# Editing a nanobody against a DUF4248 protein

The target is a DUF4248 domain-containing protein from Prevotellaceae.

Target sequence: MKKDYISKHDLAHEFFPDAERHVAVNHLMRWINRCPPLVEKLRACGYRTKKRYFSPVQREIIYDFIGDP

Starting nanobody, numbered sequentially along the chain: QVQLQESGGGLVAAGGSLRLSCAASGNIFDILVMGWYRQAPGKERELVASIRGIRRTNYADSVKGRFTISRDNAKNTVYLAMASLKPEDTAVYYCAAAEIERLYGREPREEDYQYWGQGTQVTVSS

Modelled complex:
Amino acid sequence: MKKDYISKHDLAHEFFPDAERHVAVNHLMRWINRCPPLVEKLRACGYRTKKRYFSPVQREIIYDFIGDP
Amino acid sequence: QVQLQESGGGLVAAGGSLRLSCAASGNIFDILVMGWYRQAPGKERELVASIRGIRRTNYADSVKGRFTISRDNAKNTVYLAMASLKPEDTAVYYCAAAEIERLYGREPREEDYQYWGQGTQVTVSS
């Protein structure tokens, strides 16, 4: 079981708890996609656009670039 | 274009408290970092505090433990709570903001901030 994986929706909720889920996901993914080195690192760790989850490693990479929720 | 509007400045006695607000409007979706700078007469503008994302904060040594920066993303507003104010905190306080593309995950320098407010005066009397 992959207990430490987090969905895009759940991570976006951490960053934007007061926003509607779709708005929160949109905002988080815009921040990520507007930073090419972040996208590159995520892809090197197995991230693909269709994936709905981030691994623990990918989550830490996101925090390093865009800060803590 | 992003507009920043500060409020909450004024005259306060030494030892007192004040809360500054900075409301952001316009194309704010890509703003990753917001911060407060201050400039006293005859001195260079200096960083007071910055906030990256939602909760990653940074403070000048001179204000650590006395000032708190926070961000209300629902209102697109950043705050600077100032306590235990000293006369040397007297300055014009400026709100500033930087977009994610300018930072690439590094801490912002003053030149990385693209948008600036007009400033609000804080005067701390003895």

All structures and outcomes here are computed predictions rather than measurements, and real binding may differ.

## 1. D30E+R52T+I54S

These edits alter the binder's D30 in CDR1 and its R52 and I54 in CDR2. The starting design, our template, cannot be placed reliably on the target, so their partners are unknown. The mutant is predicted to lower affinity. It has no dependable pose either, which leaves the loss unexplained.

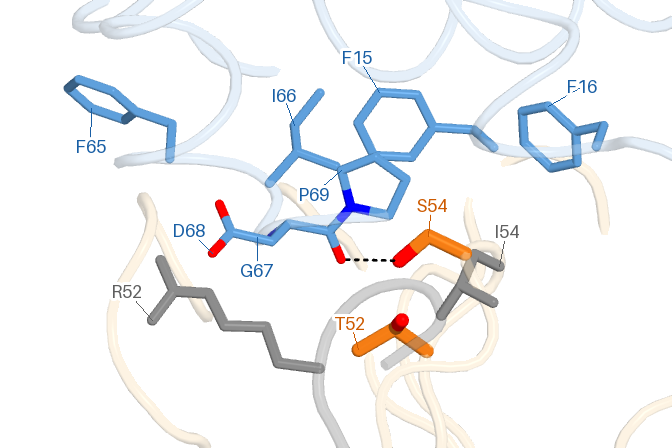
The I54S and R52T sites, with old side chains in gray, new ones in orange and target residues, including F15, I66 and D68, in blue. Throughout, dashed lines are the polar contacts of just the one model drawn; the text follows the consensus of the predictions, so the two can differ.

## 2. L32V

In CDR1, L32, whose contacts are likewise unknown, becomes a shorter, beta-branched valine. After L32V, the binder is expected to bind far tighter, and this becomes the template. There is now a well-defined pose, with V32 against target W31 and I66. Its compact shape may let the loop settle onto these hydrophobic helix residues.

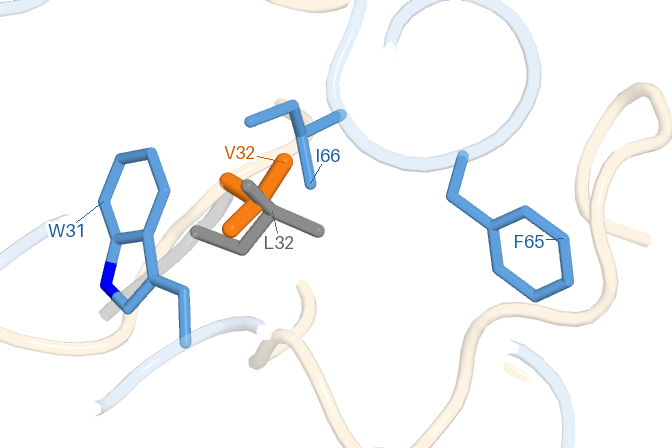
L32V beside target W31, F65 and I66.

## 3. F29N+R56K+I100T

Binder F29 lies against target H27 and R30, R56 forms salt bridges with target D64 and D68, and I100 in CDR3 covers target W31 and C35. Carrying these edits, the binder is modelled as much weaker than the template.

N29 keeps only the backbone hydrogen bonds, K56 makes neither salt bridge, and T100 trades target C35 for R34 while hydrogen-bonding to the W31 backbone. The lost packing and charge pairs probably outweigh some new CDR2 contacts, though no single edit can be blamed.

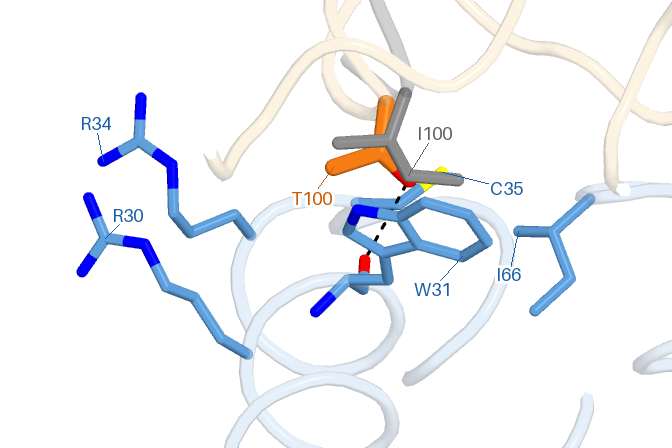
I100T among target W31, R34, C35 and I66.

## 4. V32L+E101S+L103V

In the template, V32 touches target W31 and I66, E101 pairs with target R34, and L103 rests on target F65. This combination is computed to reduce affinity sharply.

L32 reaches the same partners, but S101 loses the salt bridge and V103 has no stable contact. Several CDR2 hydrogen bonds to the target backbone also disappear. The shorter CDR3 side chains may cost grip, and the restored leucine may contribute too.

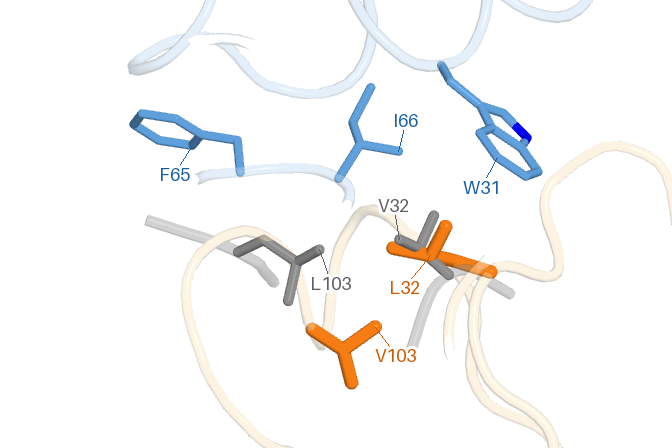
V32L and L103V with target W31, F65 and I66.

## 5. G53A

This edit adds a methyl group to binder G53, which makes a main-chain hydrogen bond with target I66. After G53A, the binder is predicted to bind more loosely. A53 touches target F15, I66 and G67, but the hydrogen bond is gone. Glycine probably allows a closeness or backbone geometry that even alanine disturbs.

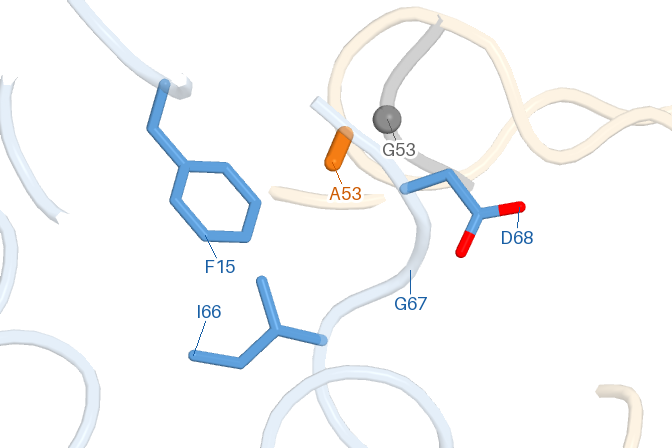
G53A next to target F15, I66, G67 and D68.

## 6. I100N+L103D+G105F

All three sites are in CDR3: I100 sits on target W31 and C35, L103 on target F65, and G105 grazes target D64 and F65. With these edits, the binder is expected to be far weaker than the template. No reliable pose remains. Putting an amide and a charge against hydrophobic surface is a plausible cause, as is the bulk added at 105.

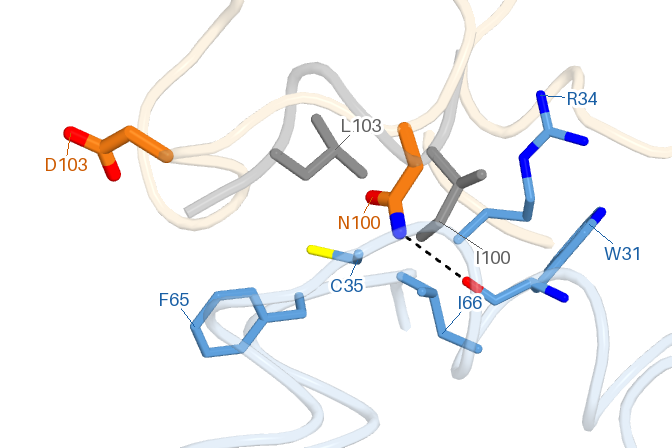
The I100N and L103D sites with target W31, C35, F65 and I66.

## 7. V32I+R55D+E101D

Binder V32 contacts target W31 and I66, R55 hydrogen-bonds to the backbone of target D68 and P69, and E101 pairs with target R34. The mutant is predicted to lose much affinity. It cannot be placed with confidence, so the cause is conjecture: D55 may repel the target's acidic tail, D101 may fall short of its arginine partner, and I32 may crowd its site.

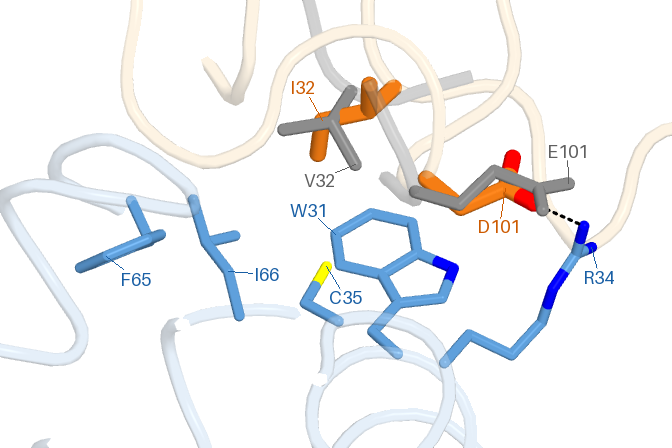
The V32I and E101D sites with target W31, R34 and I66.

## 8. F29L+R52H+L103M

Binder F29 leans on target H27 and R30, and L103 on target F65. Binder R52 touches target I66 and hydrogen-bonds to the backbone of D64 and F65. After these edits, the binder is modelled as binding tighter, and all three enter the template.

L29 and M103 keep the same partners. H52 bonds to the backbone of target F65, I66 and D68 and lies against I66 and G67. Nearby, binder R56 loses its salt bridge to target D64 but reaches the Y63 backbone. A better fit along the target's tail may explain the gain, although the histidine is not tested alone.

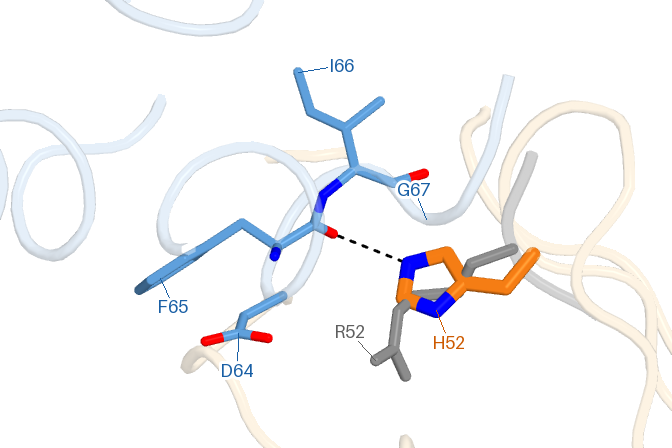
R52H alongside target D64, F65, I66 and G67.

## 9. G53Q

Glutamine replaces binder G53, still bonded through its main chain to target I66. Carrying G53Q, the binder is predicted to be much weaker than the template. Q53 reaches target W31, but its backbone bond is lost, along with those from binder H52 and I54 to target D68. As with alanine, a side chain here seems to disrupt the pairing of the two backbones, now more widely.

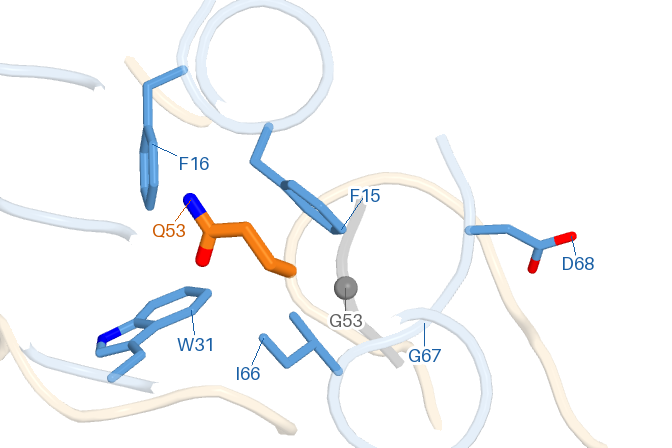
G53Q with target F15, W31, I66 and D68.

## 10. G105R

Binder G105, which only brushes target D64 and F65, becomes arginine. G105R is computed to be strongly affinity-lowering. R105 forms no salt bridge with target D64, while binder R56 loses its bridge to target D68 and I100 leaves target F65. The large side chain appears to unsettle other contacts while adding little itself.

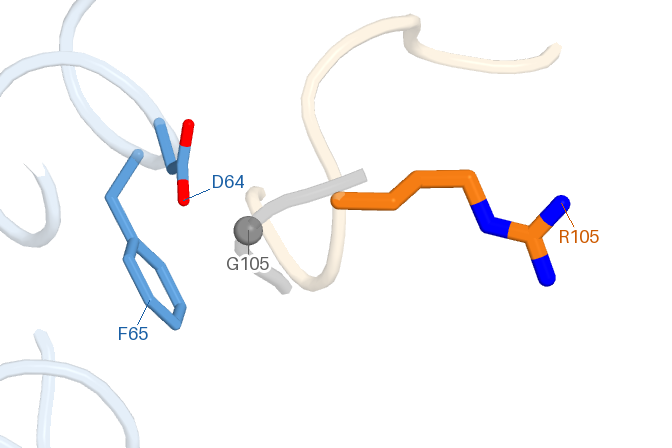
G105R near target D64 and F65.

## 11. R56H+I100W+M103F

Binder R56 engages target Y63, G67 and D68, I100 fits against target W31, C35 and F65, and M103 shares that F65. After these edits, binding is expected to be far looser. The pose becomes uncertain. The two aromatic rings may be too large for the hydrophobic patch, and histidine is unlikely to replace arginine's reach and charge.

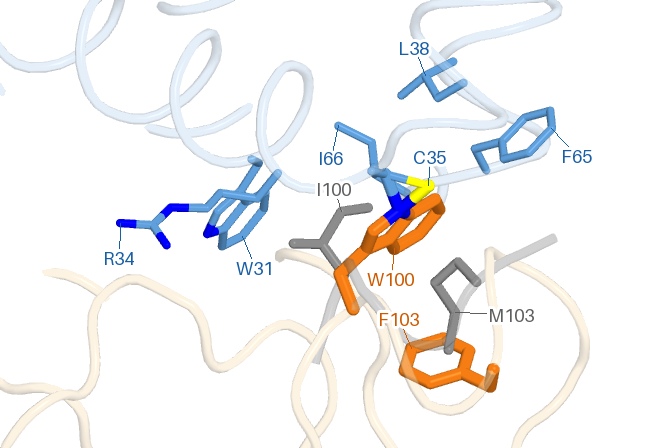
The I100W and M103F sites with target W31, C35, L38 and F65.

## 12. G105T

Here binder G105, at the fringe of target D64 and F65, takes a small branched side chain. With G105T, the binder is modelled as far weaker than the template. T105 hardly meets the target, and binder I100 and M103 both come off target F65, despite a new salt bridge from binder R106 to target D64. Glycine probably permits a CDR3 conformation that holds those hydrophobic residues in place.

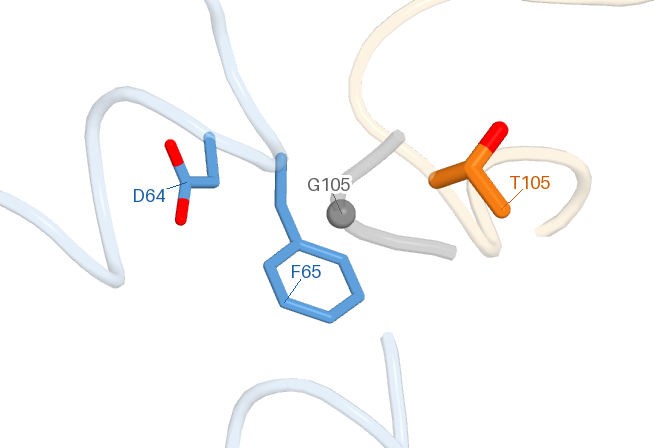
G105T near target D64 and F65.

## 13. Y104Q

Binder Y104 in CDR3 rests its ring on target P37. Y104Q is predicted to enhance affinity, and it joins the template. Q104 gives up the proline contact and merely skims target F65, while binder H52 gains a hydrogen bond to the target G67 backbone. The local contacts do not explain the gain; removing the ring may let the whole binder seat better.

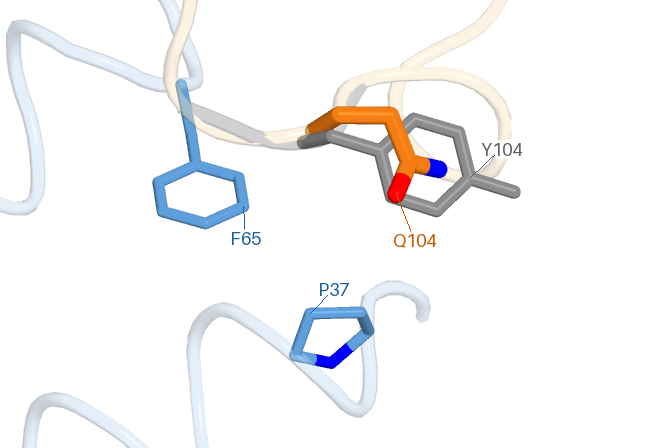
Y104Q with target P37 and F65.

## 14. R55Q+R56G+G105D

Binder R55 runs along target D68 and P69, R56 holds target D68 by a salt bridge and the Y63 backbone by a hydrogen bond, and G105 makes only glancing contact. After these edits, the binder is expected to bind more loosely.

Q55 preserves the main-chain bond, and D105 pairs with target K41 and touches F65. However, G56 loses nearly everything the arginine held, and binder I100 leaves target F65 and I66. The new salt bridge probably compensates only in part.

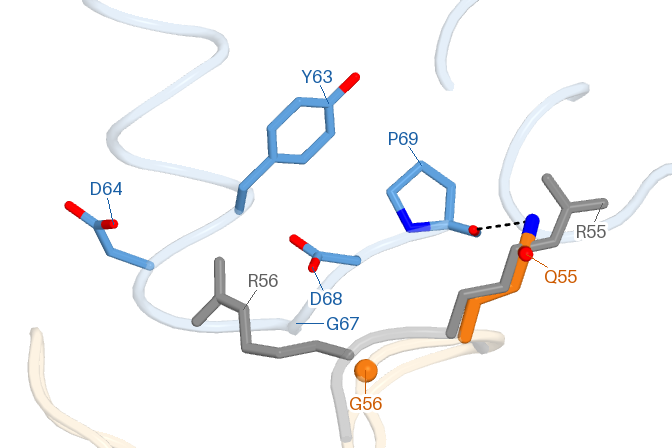
R55Q and R56G beside target Y63, G67, D68 and P69.

## 15. L29G+D30S+I31T

In CDR1, L29 lies on target H27 and R30, D30 forms salt bridges with target R30 and R34, and I31 just reaches target W31. Carrying these edits, the binder is predicted to be much weaker than the template. G29 retains only a backbone hydrogen bond to target W31, S30 makes neither salt bridge, and T31 has no lasting contact. CDR1 has apparently lost much of its hold on this positively charged helix.

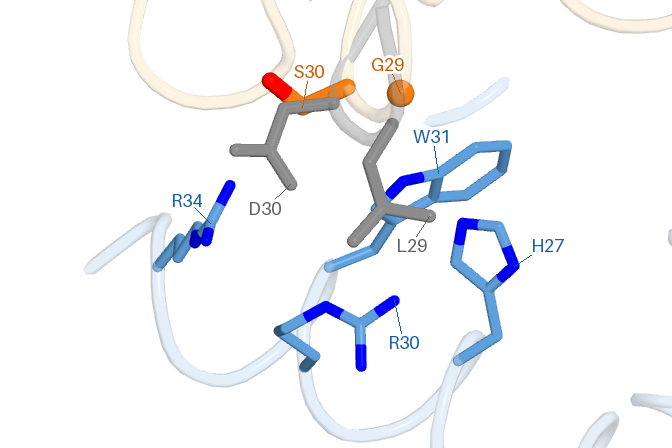
L29G and D30S facing target H27, R30, W31 and R34.

## 16. V32L+R55H+G105I

Binder V32 touches target W31, R55 shares a main-chain bond with target D68 and leans on P69, and G105 skirts target D64 and F65. The mutant is computed to lower affinity greatly.

L32 adds contact with target I66, I105 meets target F65, and H55 stays on target P69. Yet binder H52 and H55 both lack the main-chain bonds to target D68. Added packing again seems a poor exchange for backbone pairing, whichever edit is responsible.

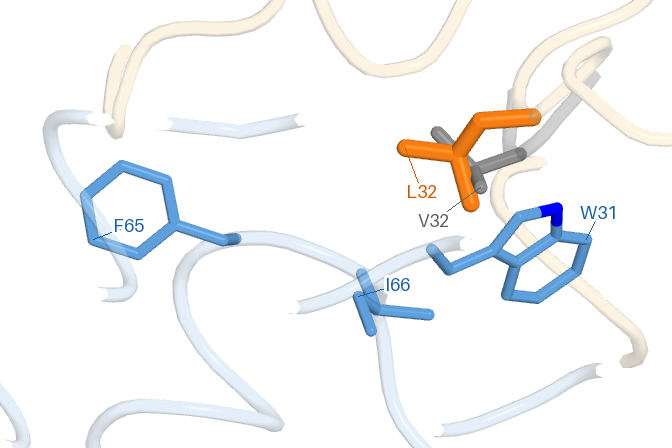
V32L beside target W31, F65 and I66.

## 17. L29S+D30K+G53D

Binder L29 covers target H27 and R30, D30 pairs with target R30 and R34, and G53 bonds to the target I66 backbone. After these edits, binding is predicted to be far looser. No trustworthy pose emerges. K30 would put a positive charge opposite two arginines, and D53 would occupy a site where alanine and glutamine both do harm, so either could contribute.

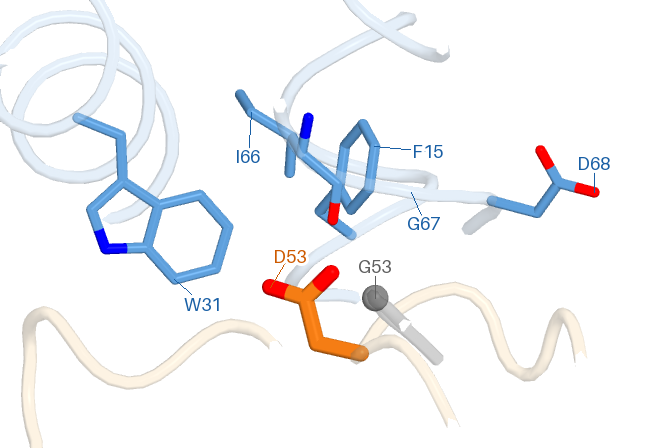
G53D, with the mutant overlaid on the template's pose, near target F15, W31, I66 and D68.

## 18. H52N+I54P+M103L

Binder H52 hydrogen-bonds along the target backbone from F65 to D68. Binder I54 touches target F15 and P69 and pairs with the D68 main chain, while M103 sits on target F65. With these edits, the binder is modelled as weaker than the template.

The packing at these sites survives, but N52 bonds only to target F65, and binder positions 52, 54 and 55 all lose their bonds to target D68. Proline has no amide hydrogen and restricts the backbone, so it may interrupt the pairing, though asparagine could share the blame.

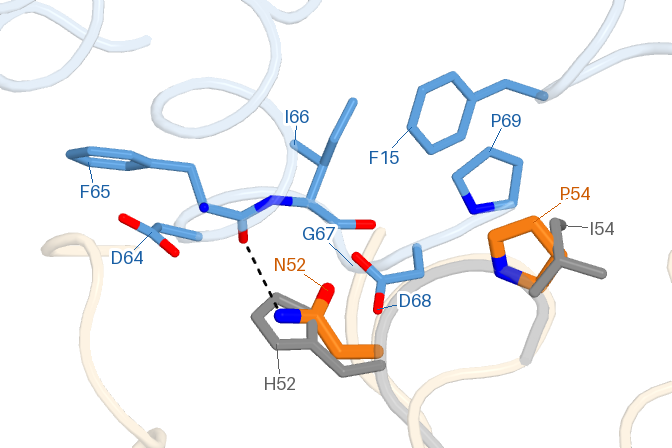
H52N and I54P with target F15 and the stretch from D64 to P69.

## 19. L29F+I54V+Q104N

Binder L29 contacts target H27 and R30, I54 spans target F15 and P69, and Q104 grazes target F65. This mutant is predicted to reduce affinity. F29 and V54 keep their backbone bonds but lose target R30 and F15 respectively, and N104 stays peripheral. Thinner packing is the likely cost, though the edits cannot be separated.

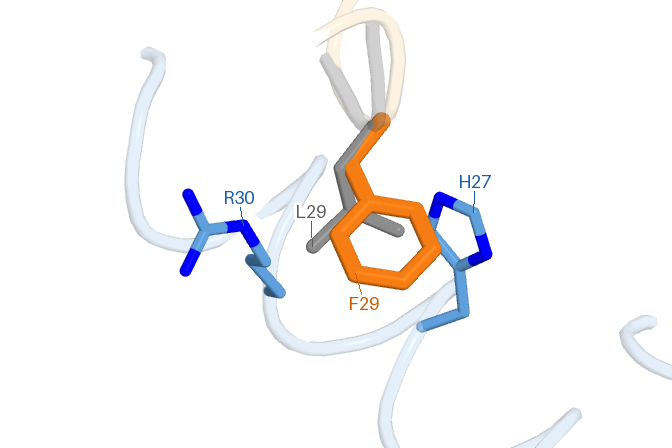
L29F against target H27 and R30.

## The best design and what the target wants

The best design is mutant 13, which carries F29L+L32V+R52H+L103M+Y104Q. It has a confidently modelled interface and is predicted to bind far better than the start.

Final sequence: QVQLQESGGGLVAAGGSLRLSCAASGNILDIVVMGWYRQAPGKERELVASIHGIRRTNYADSVKGRFTISRDNAKNTVYLAMASLKPEDTAVYYCAAAEIERMQGREPREEDYQYWGQGTQVTVSS

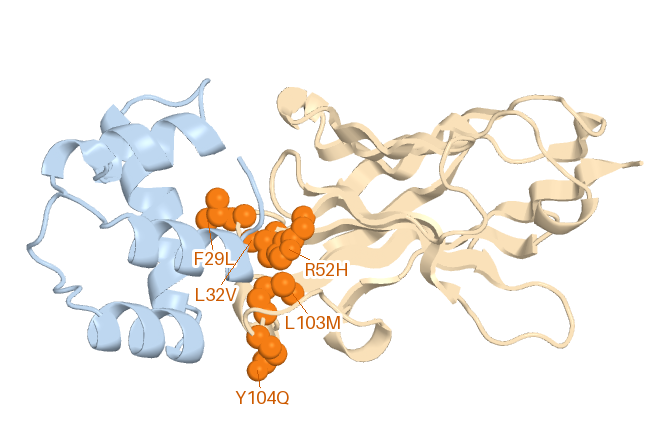
The final complex, with the target in pale blue, the binder in pale orange and side chains that differ from the start as orange spheres.

The predictions favor a CDR2 that pairs backbone to backbone with the target's C-terminal residues, especially I66 and D68. Histidine serves at binder position 52, glycine is preferred at 53, and isoleucine at 54 reaches target F15 and P69. Binder R55 continues the pairing through its main chain, and R56 supplies a long, positive side chain for target D68.

They also favor moderately sized hydrophobic residues over target W31, C35, F65 and I66: the binder's V32, I100 and M103, with valine the only one supported by a single edit. Beside these, binder L29 covers target H27 and R30, and the acidic D30 and E101 complement the target arginines R30 and R34. At the edge of CDR3, glutamine is preferred to tyrosine at 104, and glycine suits 105.

The changes most clearly disfavored are side chains at binder positions 53 and 105, and leucine at 32. The combined edits also argue against proline at 54, polar or bulky aromatic residues at 100 and 103, and removing the charges at 30, 56 and 101. In these models, extra side-chain contact generally fails to repay the loss of backbone pairing along the target's tail.